Single replacements in a minibinder against the ferritin-related protein YciE

The target is YciE from Alphaproteobacteria: MADAQHTSLIITGLKNAHAMENQALSIMKPQVSRIENYPEVARRLEQHIAETESQIARLEDLLDSFDTDHSTLKDMALSVAGSVAAMGHTIAADEILKNSFANFAFEHFEIAAYKSMLVLSELGGYREVTAVLQTNLKEEQAMAQWLDENLRDVTLRFASLKESGQTAKV

The starting design is a 70-residue minibinder: QRKVTLEDVMKEMKKYMDLQKELEDMKKSGDDDDKSIFKQVKKIMKQGKRLMKKMLKFAGLDKLAESFDQ

This is the structural model for those sequences.
């Protein structure tokens, strides 16, 4: 069932997921520090940052089990994260809305990535990979659902703050 | 001017989700061989990189978006 091509694609997918989750941290961490008037968004992002850190650890454990070197991917993600933190969305008047859309889109990207990898891992009988991907997928689905349900509230709060002349941006 | 819009992101997201939906259909039917499944997953990975780059550019994170050109 599993051959060299199948195993290679699994490893590639795990490396991509690892990079993806490190990029998710780079997107979320700067947002949390800037949020002033949307405390539920900040709280949920903090929770999801912790979930994402756990997801990265699980992916690293899997990559270690395949005797692969993932240090280069980690170094690249950390370097880019430092650059991104310096460049946030400080100019955009609707920063909270743009960040909400970016978060929502990023979660659905992650969901599809995990679902695609699950097809591969199940097909090849990679039980440990499947278990980790299912755990990560469930967390991403919960976050995506929360963002979807919360987008209305964020949009209404943005409009209310803007109408009253208060800081709506963050 | 190559400013990424929300419409640009949503268009790429639709392509990405359609590819994932097709993979789910292939899995449910059971008619497709492993080579076809692998091909579809590779398409999803490629489109995923395109989508991620656009999402990051839309969010104003251009330096991070460029990291997906590896």

The site on YciE is almost entirely helical. It includes hydrophobic side chains such as L9, I27, F106, F109, V119 and L120, small alanines at 102, 105, 112 and 113, and polar or charged residues such as Q23, K115, S116 and E122. The binder meets it with three helices. Every structure and change in binding described here is computed rather than measured. Each mutant is made from the current lead, initially the starting design, and compared with it.

Would S67Q strengthen how the binder grips the target? No, predicted binding stays roughly where it was. In the binder's third helix, S67 only grazes target Q23 and M76, and glutamine grazes target S83 instead. Trading one marginal contact for another seems to gain nothing, and serine stays.

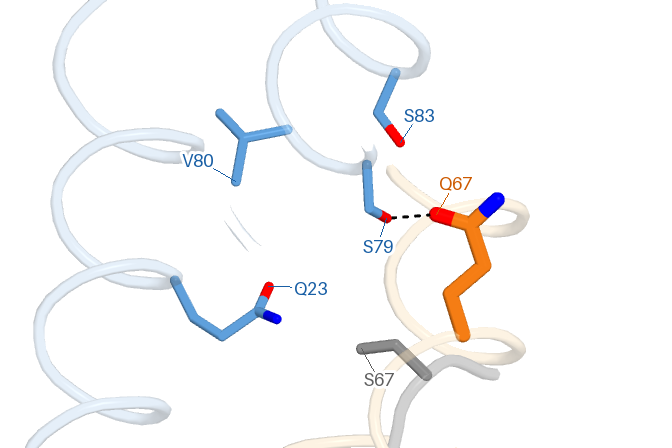
S67Q is shown with the old side chain in gray, the new one in orange, and target Q23, S79, V80 and S83 in blue. These views use one predicted model apiece and draw its polar contacts as dashes; only those that persist from model to model count as bonds in the text.

Is binding to the target worse or better with G48W? Worse, by prediction. G48, in the second helix, makes only faint contact with target F109, and the tryptophan mutant cannot be placed reliably on the target. Glycine has no side chain, so the surfaces may sit too close here to admit a large ring.

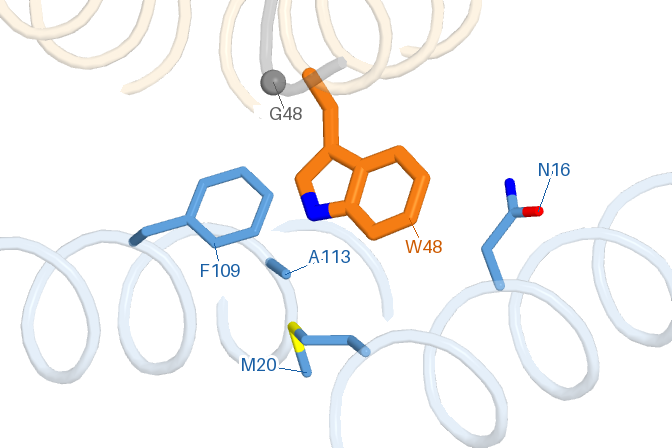
G48W is shown with target N16, M20, F109 and A113.

Should L23E go into the affinity-maturation round? No; it is predicted to undermine binding. L23, in the first helix, rests against target S116 and V119, whereas glutamate yields no dependable bound structure. Leucine probably supplies a close hydrophobic fit that a charged group, costly to strip of water, cannot match.

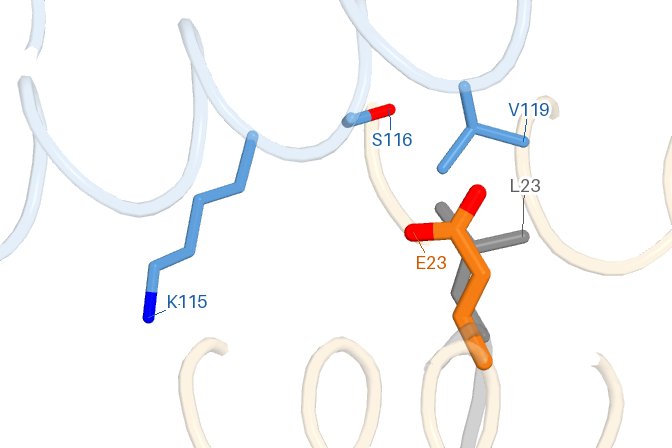
L23E is shown with target K115, S116 and V119.

Does A59L leave binding increased, decreased or unchanged? Increased, in the prediction. A59, in the second helix, scarcely reaches target A102. Leucine packs against both A102 and target I27, so the longer side chain appears to fill hydrophobic space that alanine leaves open. This mutant becomes the current lead.

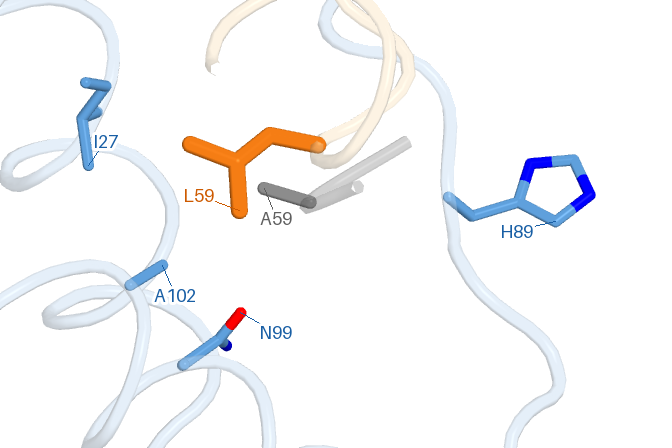
A59L is shown with target I27, H89, N99 and A102.

Judge the D34F mutant: does binding to the target drop? No, predicted binding holds steady. D34, in the second helix, touches target L123, and phenylalanine adds target H6, L9, L120 and G124. The binder also shifts: its I37 and V41 pick up target V119 and S116, respectively, and its S67 forms a hydrogen bond to target Q23. In exchange, binder Y16 loses its hydrogen bond to the backbone of target A113, binder K27 its salt bridge to target E122, and binder F38 its contact with target H6. The gains and losses may cancel, and D34F is not carried forward.

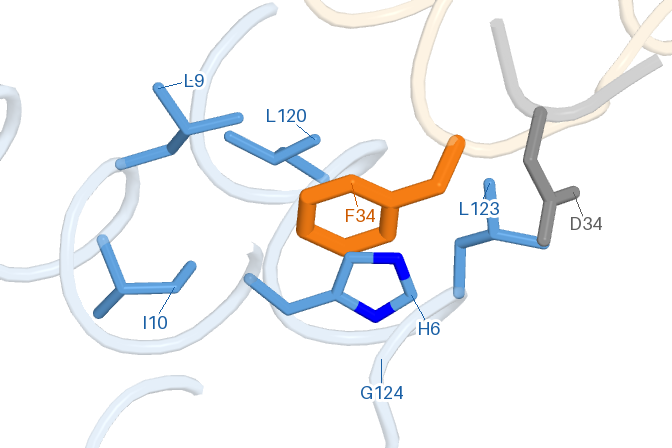
D34F is shown with target H6, L9, I10, L120, L123 and G124.

Which better describes the M13L mutant: a stronger binder than the current lead, or a weaker one? A stronger binder, as modelled. M13, in the first helix, lies against target A105 and F109. Leucine keeps only A105, while binder Y16 gains packing against target A113. The less flexible leucine may help this helix seat well, although the contacts do not settle the reason. M13L joins A59L in the current lead.

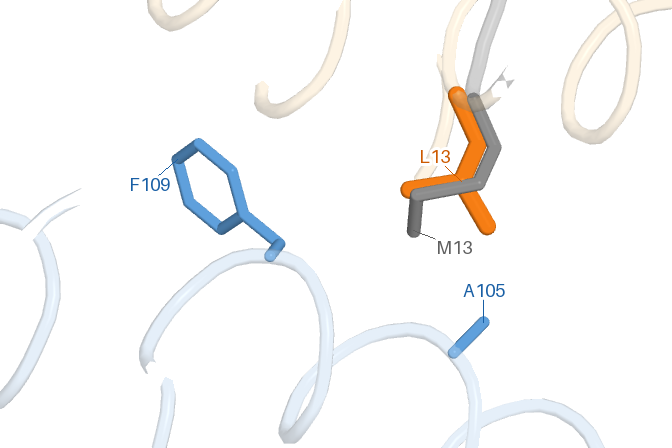
M13L is shown with target A105 and F109.

Would M55F tighten the binder's hold on the target? No, it weakens the predicted grip. M55, in the second helix, contacts target A105 and F106, while phenylalanine contacts target I27, A102 and F106. Binder L56, F58 and L59 lose their respective contacts with target I27, K98 and A102. The rigid ring seems to displace neighbours that already cover this surface.

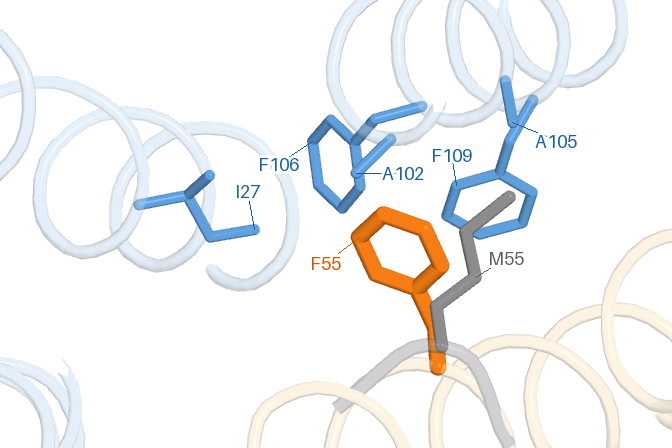
M55F is shown with target I27, A102, A105, F106 and F109.

Is binding worse or better with Y16F? It is predicted to be far worse. Y16, in the first helix, lies on target F109, A112 and A113 and hydrogen-bonds to the A113 backbone. Phenylalanine, lacking the hydroxyl, retains only F109 and A112. Binder K27 also loses target V119, and binder F38 loses target Q5. Tyrosine's precise shape and reach may help position the wider interface.

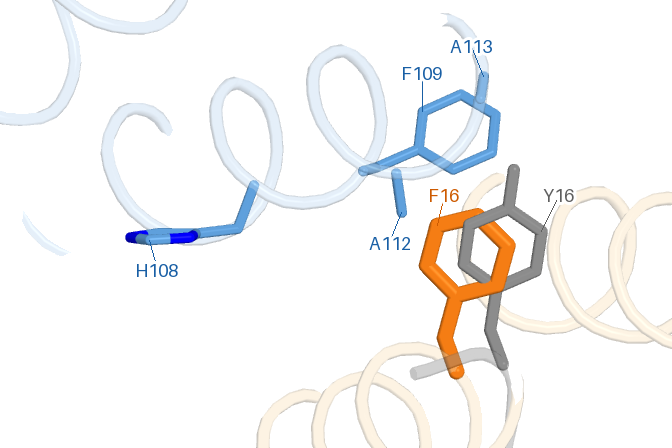
Y16F is shown with target H108, F109, A112 and A113.

Should K49S go into the affinity-maturation round? It is optional; computed binding seems unaffected. K49, in the second helix, just brushes target N16, and serine makes no lasting contact. There is apparently little to lose here, and the current lead keeps its lysine.

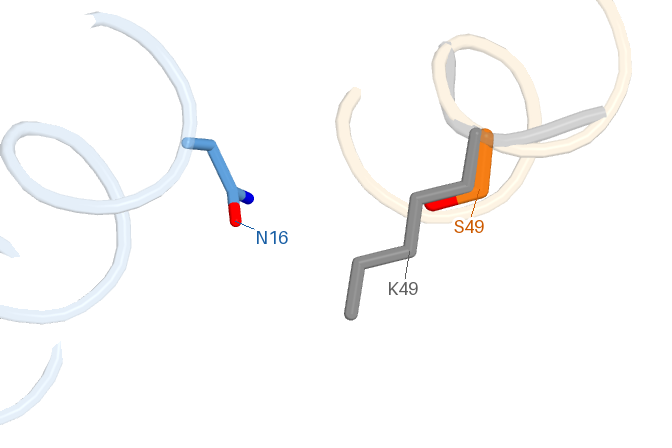
K49S is shown with target N16.

Is the effect of L23W best classified as increased, decreased or unchanged binding? Decreased, and by a large predicted margin. Leucine's packing against target S116 and V119 gives way to an uncertain binding arrangement. Tryptophan is hydrophobic too, but is probably too bulky for this spot.

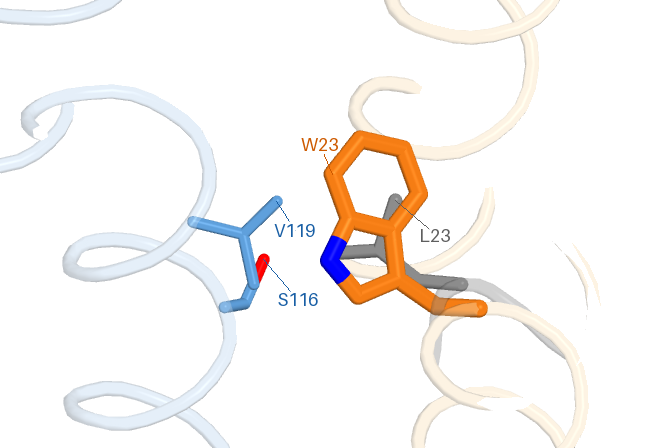
L23W is shown with target S116 and V119.

Judge the I44H mutant: does binding drop? Yes, it is expected to drop. I44, in the second helix, packs against target S116. Histidine keeps that contact, adds target A112 and hydrogen-bonds to S116. These additions may not repay the cost of burying a polar ring in place of a hydrophobic side chain.

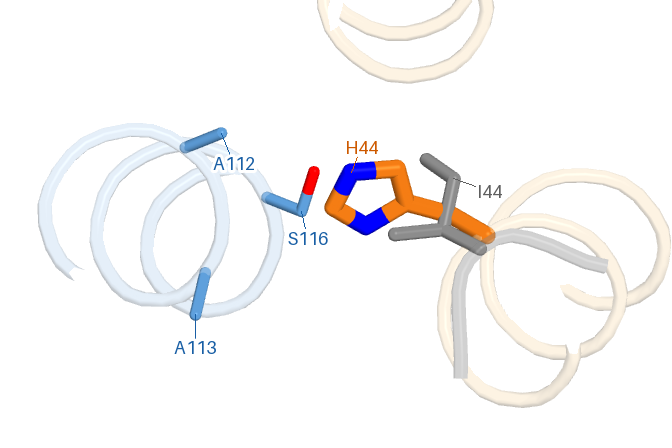
I44H is shown with target A112, A113 and S116.

Is the L23F mutant a stronger binder than the current lead, or a weaker one? A much weaker one, by prediction. Where leucine sits on target S116 and V119, phenylalanine leaves the binder without a convincing placement. Together with the glutamate and tryptophan results, this suggests that position 23 needs leucine's size and shape as well as its hydrophobicity.

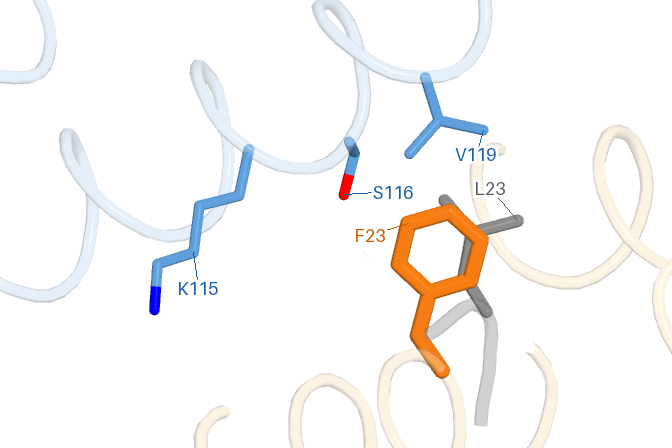
L23F is shown with target K115, S116 and V119.

Would L13V strengthen the binder's grip? No, it greatly weakens the modelled grip. L13 contacts target A105, but no reliable complex emerges with valine. Valine is shorter and branches next to the backbone, so it may both fit the target poorly and favor the helix less.

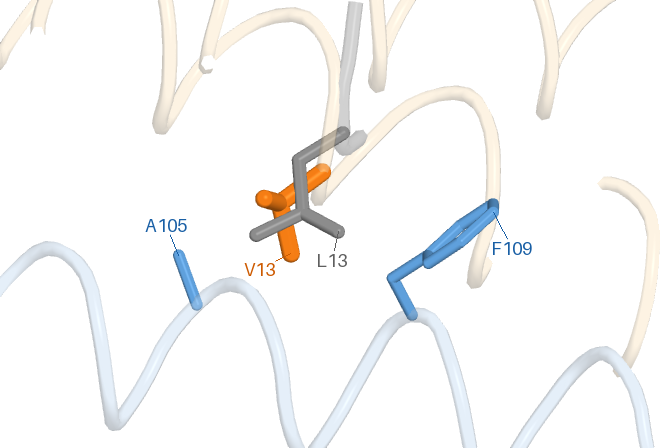
L13V is shown with target A105 and F109.

Is binding worse or better with L13K? Far worse, as computed. Leucine rests on target A105, whereas the lysine mutant's position on the target is uncertain. Lysine has ample length, but would probably bring a charge into the nonpolar patch around target A105 and F109.

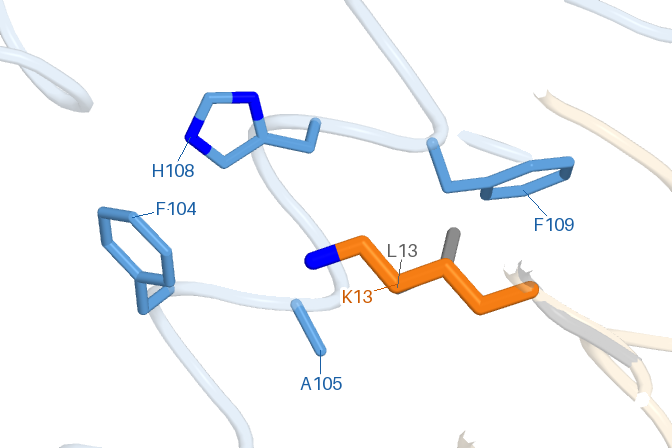
L13K is laid onto the earlier design's pose, with target F104, A105, H108 and F109.

Should Q20V go into the affinity-maturation round? Yes; it is predicted to boost binding greatly. Q20, in the first helix, contacts target A112 and K115. Valine keeps both and adds target S116, while binder E24 gains contact with target K115. A compact nonpolar side chain seems to fit here better than a flexible amide. Binder Y16 loses its hydrogen bond to target A113, so that bond appears dispensable in this setting. The current lead is now M13L/Q20V/A59L.

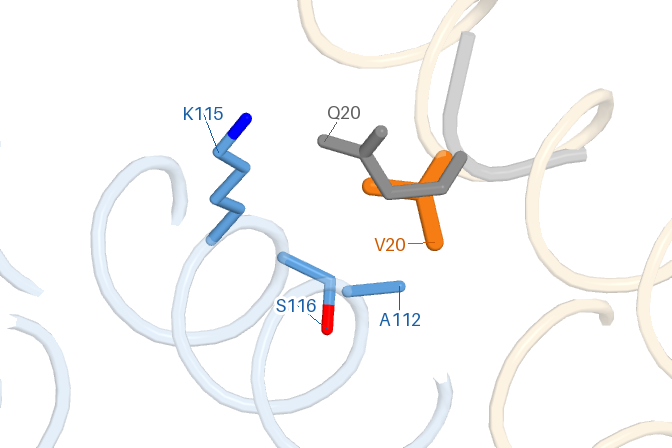
Q20V is shown with target A112, K115 and S116.

Does Y16W leave binding increased, decreased or unchanged? Sharply decreased, in the prediction. Tryptophan touches target F109, A112 and A113 just as tyrosine does, though binder V20 loses target S116. The larger ring may nudge the helix outward, but the contacts hardly account for so large a drop.

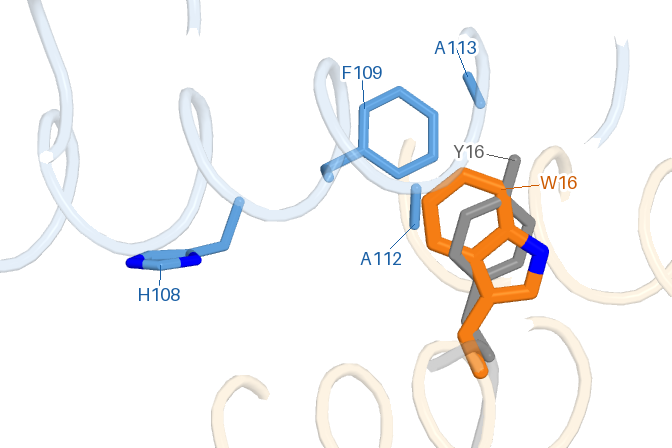
Y16W is shown with target H108, F109, A112 and A113.

Judge the K27I mutant: does binding drop? Yes, predicted binding drops steeply. K27, in the first helix, packs against target V119 and forms a salt bridge with target E122. Isoleucine preserves the packing but cannot pair with the charge. Binder V20 and E24 also lose target S116 and K115, respectively, although binder Y16 regains its hydrogen bond to target A113. The salt bridge plausibly anchors this end of the helix.

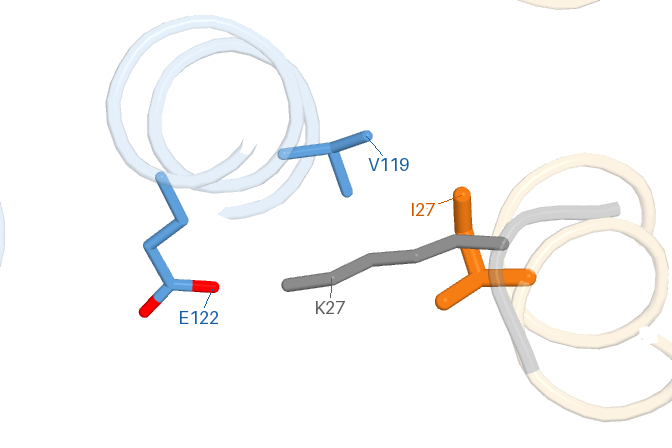
K27I is shown with target V119 and E122.

The best design overall is M13L/Q20V/A59L, which has a confidently modelled interface and is predicted to bind far better than the starting design. Its sequence is: QRKVTLEDVMKELKKYMDLVKELEDMKKSGDDDDKSIFKQVKKIMKQGKRLMKKMLKFLGLDKLAESFDQ

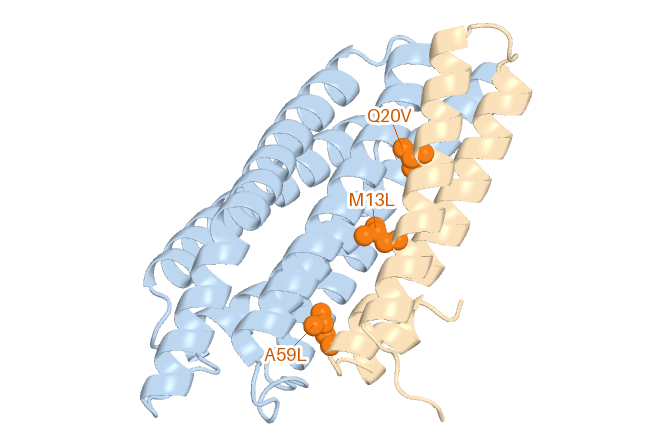
The whole final complex is shown with the target in pale blue, the binder in pale orange, and the side chains that differ from the start as orange spheres.

Against this target, the predictions favor a closely fitted first helix lying along target A105 to E122. On the binder, that means leucine at 13 against target A105, tyrosine at 16 over target F109, A112 and A113, compact valine at 20 against target A112, K115 and S116, leucine at 23 against target S116 and V119, and lysine at 27 paired with target E122. In the second helix, they favor nonpolar isoleucine at 44, glycine over tryptophan at 48, flexible methionine at 55, and a leucine at 59 that reaches target I27 and A102. Binder F38, M52 and L64 also form part of the interface but are untested, while the replacements tried at 34, 49 and 67 make little predicted difference.

The predictions disfavor charge at binder positions 13 and 23, shortening 13 to valine, aromatic rings at 23, 44, 48 and 55, exchanging Y16 for phenylalanine or tryptophan, and giving up the charge at 27. They reward side chains that fit while preserving their neighbours' packing more than side chains that simply touch more of the target.